The starting design is an 84-residue minibinder that lays its first and third helices against a helical surface of its target, a transcriptional regulator of the ArsR family.

Target sequence: MKQSHHLYKAALFRALGHPLRLAILDSLRDGEKTVTQLQDLTGGEQAGISQHLKVLRHQHLVTSRRQGTLTYYRTEDAAVYLFLDLGRQVYENQLQRQREQLDHLQSES

Starting design: SKDEAFSEELQRLLVRGLNLAKELDSSPGVDKKIEKIVEDIEDKLKRLEESGAKVNPKKLWMLESMLDFFKDEREERRAARAAQ

The predicted pose of the binder on its target:
Amino acid sequence: MKQSHHLYKAALFRALGHPLRLAILDSLRDGEKTVTQLQDLTGGEQAGISQHLKVLRHQHLVTSRRQGTLTYYRTEDAAVYLFLDLGRQVYENQLQRQREQLDHLQSES
Amino acid sequence: SKDEAFSEELQRLLVRGLNLAKELDSSPGVDKKIEKIVEDIEDKLKRLEESGAKVNPKKLWMLESMLDFFKDEREERRAARAAQ
């Protein structure tokens, strides 16, 4: 086994800290995509998307294959989506808590 | 219960760490926040282990991932300060 668990965990968390990297990973959820397809889905610029894909490949979160002149990107391990979904759930729980606190304060004033 | 108390603390730390990760390049005082969050995560993990409290294992895995990330950030920033 070549996979380092703590390096992989740090890479997953680092991806959560960048909105365009998150959008790229979410776009790959249903299958591999080219840079052009990722541009269309995320609204990002091609140079920025290419740069983030290089980072994600270096961190072993995505991999690529060539077919003709096109390069297709896909996630290496579905565990990335468990981590992304958990991060989303964490934020949703906090937003619900803040809404409840605000509603309580408004009902008292 | 101790399980609920630790789960609530874990949840607060996860939110705090996710928010700090988004601010790394733009927030004043971020170096101090990184030092503090590493300390707080290490303390909570130690207390959790000593207590035997049970928390969501996926959220625990995320907190451990956060610790690894912020320890790397801390060392990177300490090295940058030492080079000035």
């Amino acid at each position: 086994m070549k996979q380092s668990h703590h390096l992989y965990k740090a890479a997953l968390f680092r991806a959560l800290g960048h909105p365009l990297r998150l959008a790229i990973l979410d776009s790959l959820r249903d299958g591999e995509k080219t840079v052009t397809q990722l541009q269309d889905l995320t609204g990002g610029e091609q140079a920025g998307i290419s740069q983030h894909l290089k980072v994600l490949r270096h961190q072993h979160l995505v991999t690529s294959r060539r077919q003709g002149t096109l390069t297709y990107y896909r996630t290496e391990d579905a565990a990335v989506y468990l981590f992304l979904d958990l991060g989303r759930q964490v934020y949703e729980n906090q937003l619900q808590r803040q809404r409840e606190q605000l509603d309580h304060l408004q009902s008292e004033s | 219960s101790k399980d609920e108390a630790f789960s609530e603390e874990l949840q607060r730390l996860l939110v705090r760490g996710l928010n700090l990760a988004k601010e790394l390049d733009s927030s004043p005082g971020v170096d101090k926040k990184i030092e503090k969050i590493v300390e707080d995560i290490e303390d909570k993990l130690k207390r959790l282990e000593e207590s035997g409290a049970k928390v969501n294992p996926k959220k625990l895995w995320m907190l451990e991932s956060m610790l690894d990330f912020f320890k790397d950030e801390r060392e990177e920033r300490r090295a940058a300060r030492a080079a000035q």

All structures and binding changes described here are computed, not measured.

From helix 1, the binder's Leu14 and Leu18 rest on target Val90, and its Asn19 hydrogen-bonds to target Tyr91. From helix 3, Trp61 and Met62 cover target Phe83, while Met66, Phe69 and Phe70 gather around target Phe13, and Glu73 forms a salt bridge with target Arg14. Each design is made from, and compared with, the best binder so far, called the template.

## Design 1: position 18

With tyrosine in place of Leu18, the predicted interaction with the target suffers. The leucine, on helix 1, sits among target Phe13, Leu16, Val90 and Tyr91, whereas the variant cannot be placed reliably. This largely nonpolar site probably has little room for a rigid ring tipped with a hydroxyl. Leu18 stays.

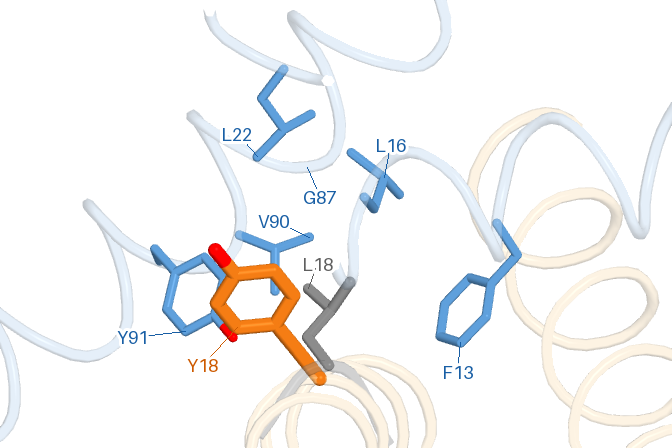
Tyrosine (orange) in place of Leu18 (gray), laid onto the template's pose, with target residues in blue, including Phe13, Leu16, Val90 and Tyr91. The close-ups each come from a single predicted structure, whose polar contacts are dashed; the discussion ignores those that don't recur across predictions.

## Design 2: position 62

Phenylalanine in place of Met62 gives predicted binding stronger than the template's. The methionine, on helix 3, lies against target Phe83, Leu86 and Gly87. The ring keeps these partners and also reaches target Phe13 and Val90. Glycine leaves a hollow in a helix surface, which a broad ring plausibly fills better than a slender chain. Around target Phe13, binder Ser65 gains contact while Ala21 and Phe70 lose it. This design becomes the template.

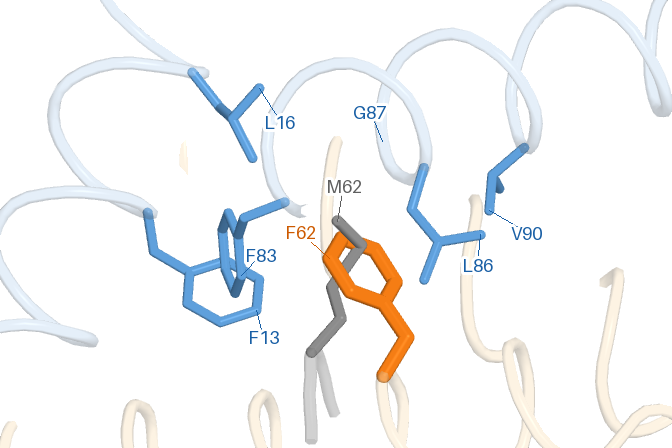
Phenylalanine in place of Met62, with target Phe13, Phe83, Leu86, Gly87 and Val90.

## Design 3: positions 24 and 68

Tyrosine in place of Leu24, together with proline in place of Asp68, greatly reduces modelled binding. Leu24, on helix 1, only grazes target Arg14, while Asp68, on helix 3, forms a salt bridge with target Lys9. No dependable arrangement emerges for the variant. Proline removes the charge and tends to disrupt helices, making it the likelier cause, although the substitutions are not separated. Neither is kept.

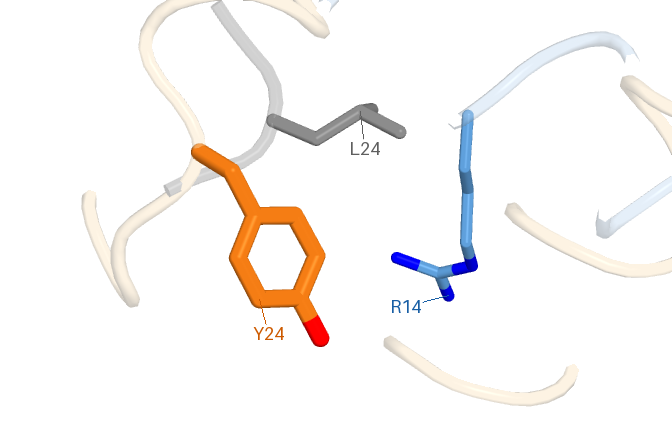
Tyrosine in place of Leu24, laid onto the template's pose, with target Arg14.

## Design 4: positions 62 and 69

According to the prediction, valine in place of Phe62 and isoleucine in place of Phe69 make the binder far worse at holding the target. In the template, Phe62 covers the patch around target Gly87, and Phe69 lies on target Ala10, Phe13 and Arg14. The variant's position is uncertain. Both new side chains are smaller and branch at the beta carbon, so either may leave a gap beneath helix 3. The template is unchanged.

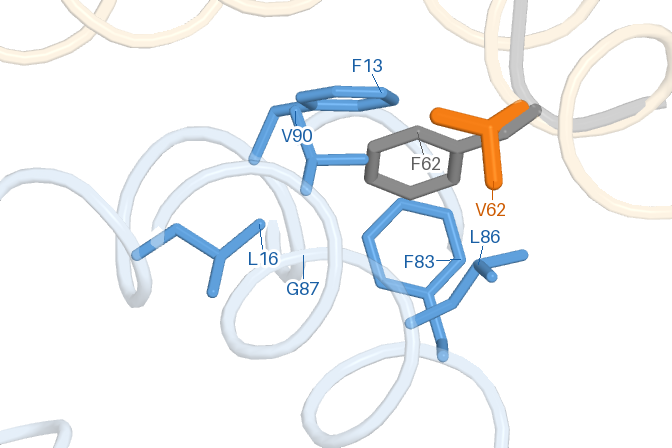
Valine in place of Phe62, overlaid on the template's pose, with target Phe13, Phe83, Leu86, Gly87 and Val90.

## Design 5: position 14

With isoleucine in place of Leu14, we would expect binding to be much weaker than the template's. The leucine, on helix 1, touches target Val90, and the variant has no trustworthy docking. That contact hardly explains so large an effect from an isomer, though branching nearer the backbone may disturb how the helix packs. Leu14 is retained.

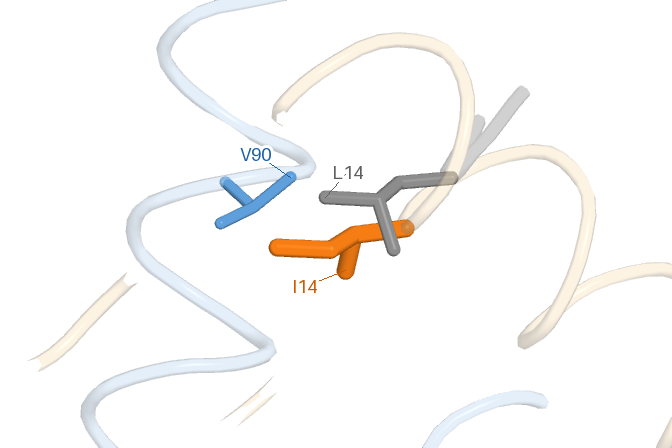
Isoleucine in place of Leu14, with target Val90.

## Design 6: position 19

When introduced into this binder, lysine in place of Asn19 impairs predicted binding. The asparagine ties helix 1 to target Tyr91 by hydrogen bonding, whereas lysine finds no lasting partner. Target Phe13 also trades binder Ser65 for Ala21. The short amide apparently meets the tyrosine at a distance that a long, flexible amine does not match. Asn19 stays.

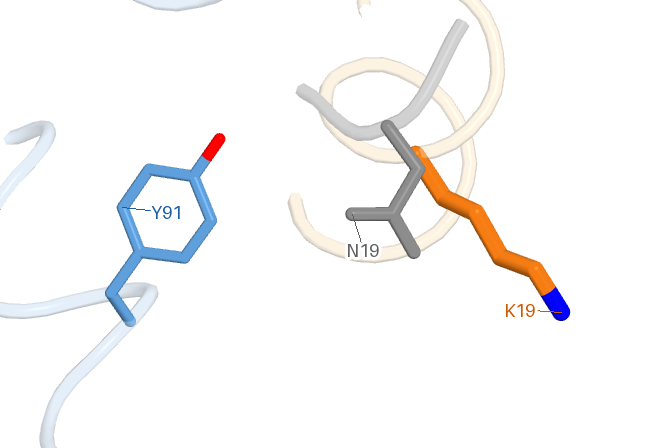
Lysine in place of Asn19, with target Tyr91.

## Design 7: position 66

With leucine in place of Met66, the computed interaction is essentially unaffected. Both side chains reach from helix 3 to target Phe13, suggesting that either medium-sized hydrophobic residue can serve here. The template keeps methionine.

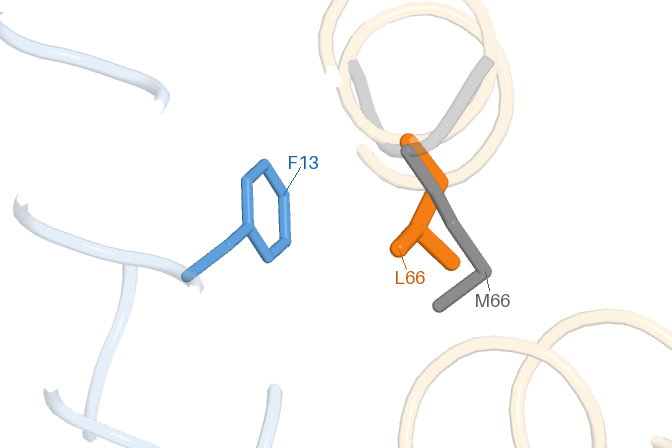
Leucine in place of Met66, with target Phe13.

## Design 8: positions 59 and 72

This design has phenylalanine in place of Lys59 and glutamine in place of Asp72, and its predicted binding is stronger than the template's. Both sites are on helix 3. Lys59 holds a positive charge near target Arg97, whereas phenylalanine settles against target Leu86, Gln89 and Val90. Asp72 only brushes target His6 and Ala10, and glutamine makes no persistent contact. Exchanging repulsion for nonpolar packing is a plausible explanation, but a contribution from position 72 cannot be excluded. Both substitutions enter the template.

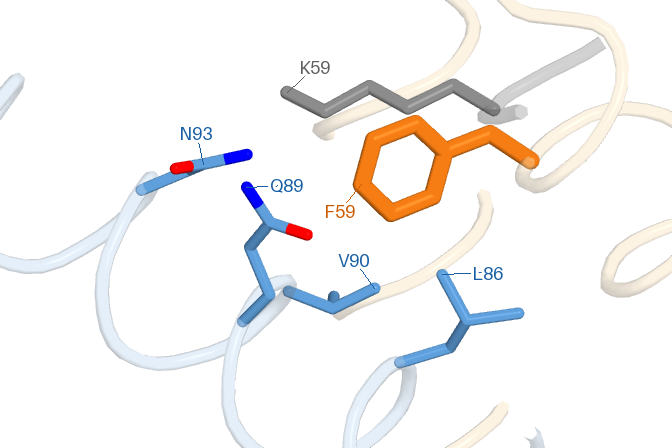
Phenylalanine in place of Lys59, with target Leu86, Gln89, Val90 and Asn93.

## Design 9: position 62

Threonine in place of Phe62 sharply reduces modelled binding. The ring spans target Leu16, Phe83, Leu86, Gly87 and Val90, and without it the binder finds no convincing seat. A small, polar side chain presumably leaves this hydrophobic patch unfilled. Because the substitution is made alone, the loss can be assigned to position 62. Phenylalanine stays.

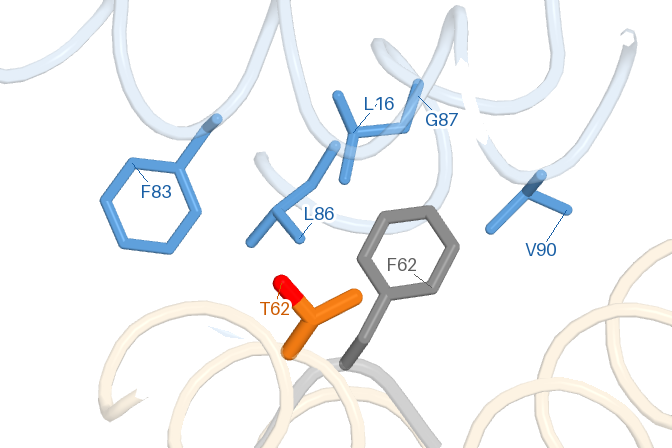
Threonine in place of Phe62, with target Leu16, Phe83, Leu86, Gly87 and Val90.

## Design 10: position 59

According to the prediction, tyrosine in place of Phe59 makes the binder worse at holding the target. Tyrosine still lies on target Leu86 and Val90 and adds a hydrogen bond to Asn93, but it gives up Gln89. Binder Leu18 also loses touch with target Val90. Accommodating the hydroxyl may cost more in packing than the hydrogen bond returns. Phe59 is retained.

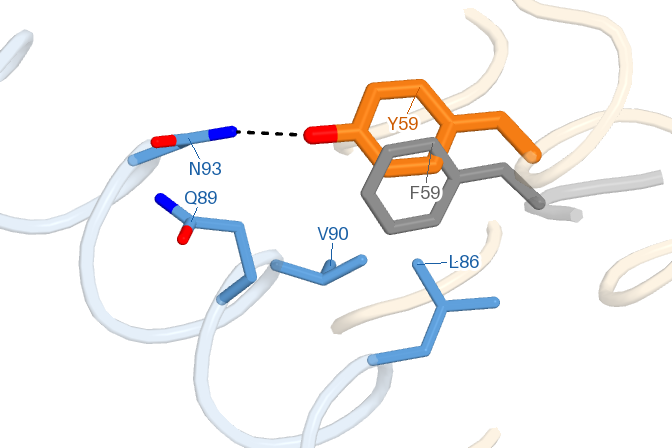
Tyrosine in place of Phe59, with target Leu86, Gln89, Val90 and Asn93.

## Design 11: positions 22 and 69

With leucine in place of Lys22 and tryptophan in place of Phe69, we would expect far weaker binding. In the template, Lys22 on helix 1 leans on target Tyr91, and Phe69 on target Phe13 and Arg14. The variant's contacts cannot be assigned with confidence. Tryptophan may be too bulky, or leucine may lack the reach of lysine. Neither is carried forward.

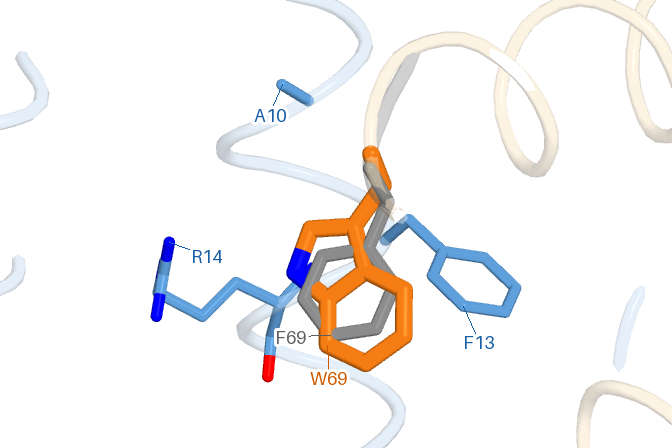
Tryptophan in place of Phe69, laid onto the template's pose, with target Ala10, Phe13 and Arg14.

## Design 12: positions 62 and 72

Introduced together, isoleucine in place of Phe62 and glutamate in place of Gln72 severely impair predicted binding. Isoleucine retains target Phe83 and Leu86 but no longer reaches Leu16, Gly87 or Val90. Glutamate merely skims target Ala10, where glutamine has no regular partner.

The surrounding contacts shift too. Binder Leu18 moves from target Val90 to Leu16, binder Phe59 leaves target Gln89, and binder Glu76 loses a salt bridge to target Arg14. New contacts from binder Glu8 and Trp61 to target Arg97 and Leu82, respectively, appear not to compensate. Loss of the ring is the likelier cause, in keeping with design 9. The template stands.

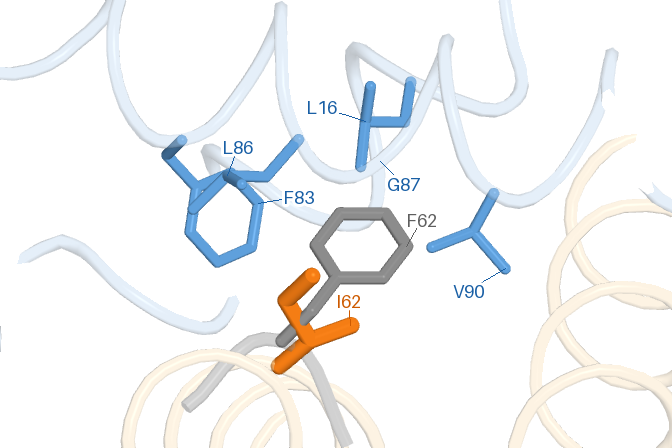
Isoleucine in place of Phe62, with target Leu16, Phe83, Leu86, Gly87 and Val90.

## Design 13: position 70

With arginine in place of Phe70, the modelled interaction suffers badly. In the current template this helix 3 ring touches target Phe13, but the variant yields no well-defined complex. A charge is probably costly in these nonpolar surroundings, and it may also unsettle the binder's own packing. Phe70 stays.

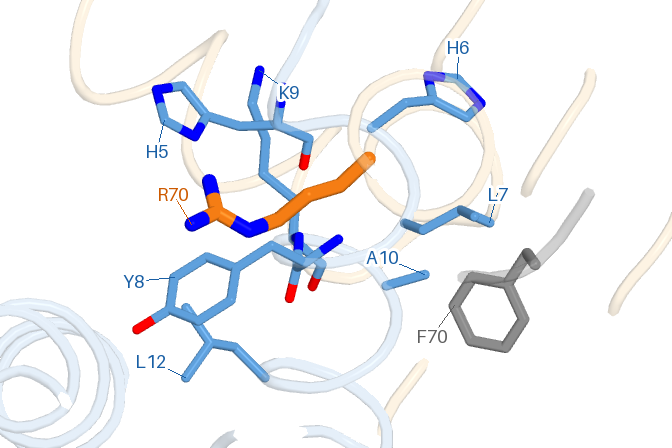
Arginine in place of Phe70, overlaid on the template's pose, with target His5 through Ala10 and Leu12.

## Design 14: positions 61 and 65

Here the binder carries phenylalanine in place of Trp61 and aspartate in place of Ser65, and its predicted binding is far weaker than the template's. Both original residues, on helix 3, meet target Lys9 and Phe83. How the variant sits is unresolved. The smaller ring may cover too little surface, or aspartate may bury a charge against target Phe83, despite the lysine nearby. Neither is kept.

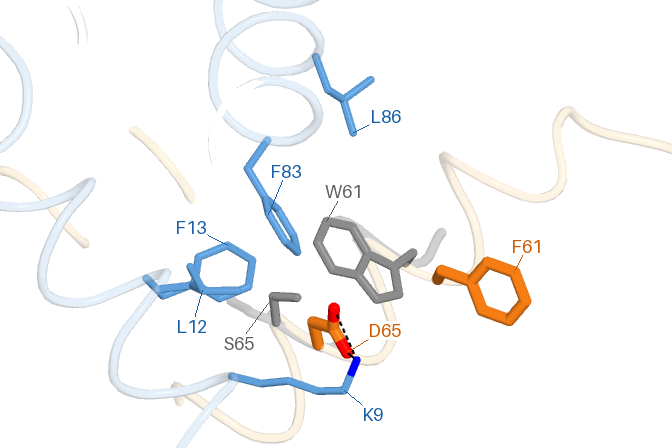
Phenylalanine in place of Trp61 and aspartate in place of Ser65, with target Lys9, Leu12, Phe13, Phe83 and Leu86.

## Design 15: position 73

Proline in place of Glu73 greatly reduces computed binding. The glutamate forms a salt bridge with target Arg14, and the variant has no reliable placement. Proline can neither pair with arginine nor donate a backbone hydrogen bond within helix 3, so both lost charge and distortion may contribute. Glu73 is retained.

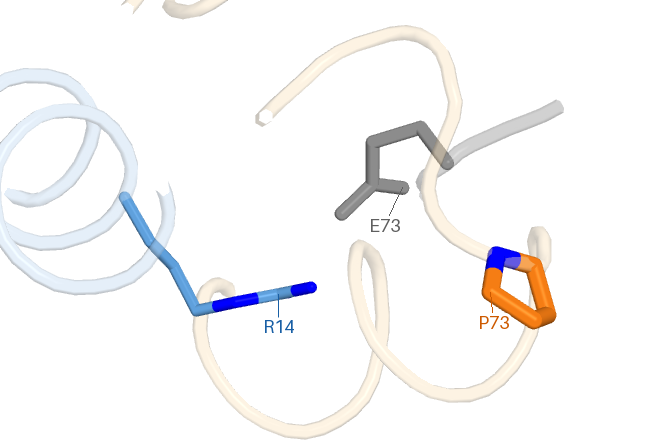
Proline in place of Glu73, laid onto the template's pose, with target Arg14.

## Design 16: position 21

According to the prediction, leucine in place of Ala21 makes the binder far better at holding the target. Both residues contact target Phe13 from helix 1. Elsewhere, binder Glu8 gains target Arg97, while binder Leu18 and Ser65 lose target Phe13 and Phe83, respectively. These exchanges do not explain the size of the gain, but leucine plausibly fills space beside the target's ring that a methyl group leaves empty. This design becomes the template.

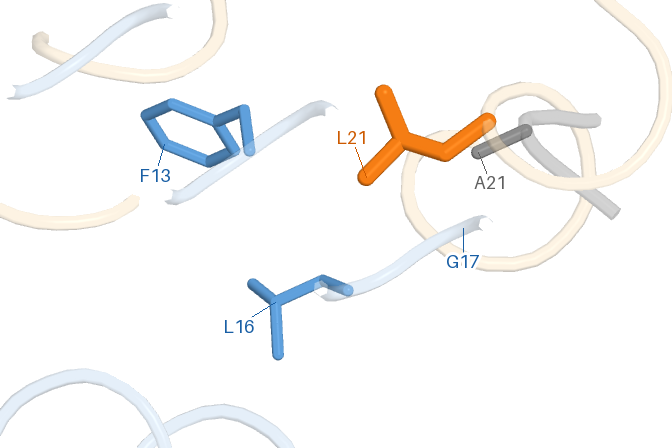
Leucine in place of Ala21, with target Phe13, Leu16 and Gly17.

## Design 17: position 19

With tryptophan in place of Asn19, we would expect weaker binding than the template's. The hydrogen bond to target Tyr91 disappears, and the indole makes no consistent contact. Along helix 1, Gln11 gains a hydrogen bond to the backbone of target Val90, and Leu18 exchanges target Gly87 and Tyr91 for Phe13, among other shifts. As with lysine, the missing bond to the tyrosine is the probable cause. Asn19 stays.

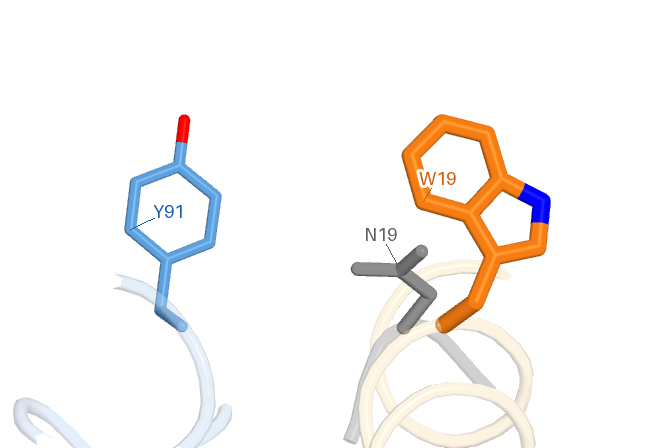
Tryptophan in place of Asn19, with target Tyr91.

## Design 18: positions 21 and 69

When introduced together, phenylalanine in place of Leu21 and methionine in place of Phe69 strongly impair predicted binding. Position 21 still touches target Phe13. Methionine keeps target Ala10 and Phe13 but leaves Arg14 for His6 and Lys9, and binder Glu76 loses its salt bridge to that arginine. Crowding at position 21 or a looser hold on the arginine could be responsible. Neither substitution is kept.

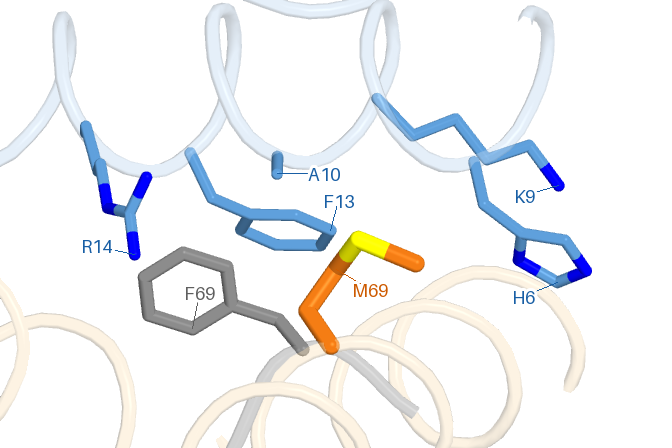
Methionine in place of Phe69, with target His6, Lys9, Ala10, Phe13 and Arg14.

## What the target wants

Design 16 is the best of the series, with predicted binding far stronger than the starting design's. It carries leucine in place of Ala21, phenylalanine in place of both Lys59 and Met62, and glutamine in place of Asp72.

Final design: SKDEAFSEELQRLLVRGLNLLKELDSSPGVDKKIEKIVEDIEDKLKRLEESGAKVNPKFLWFLESMLDFFKQEREERRAARAAQ

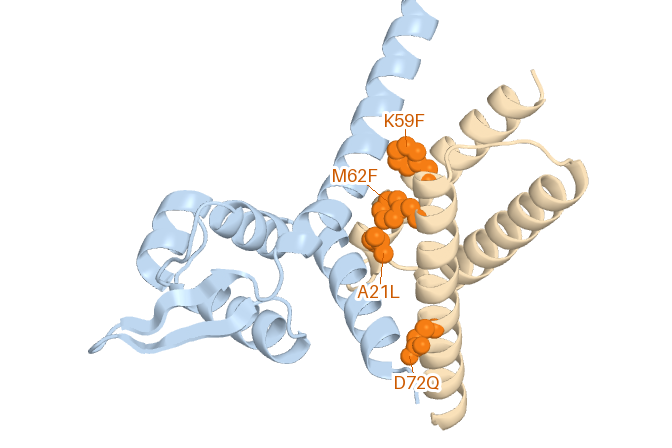
The final complex, with the target pale blue, the binder pale orange and the side chains that differ from the start as orange spheres.

The predictions favor a closely fitted hydrophobic face covering target Phe13 and the stretch from Phe83 to Tyr91. On the binder's helix 3, this means phenylalanine at 62 over target Gly87, at 59 against target Leu86 and Val90, and at 70, with either methionine or leucine at 66. On helix 1, it means leucine at 14, 18 and 21. Binder Trp61, Ser65 and Phe69 also appear worth keeping, although each is changed only alongside another residue.

Around this face, the predictions favor well-matched polar partners: asparagine at 19 for target Tyr91, and glutamates at 73 and, on less direct evidence, 76 for target Arg14. They disfavor smaller, beta-branched residues at 62, isoleucine at 14, tyrosine at 18 or 59, long or bulky replacements at 19, arginine at 70, and proline within helix 3.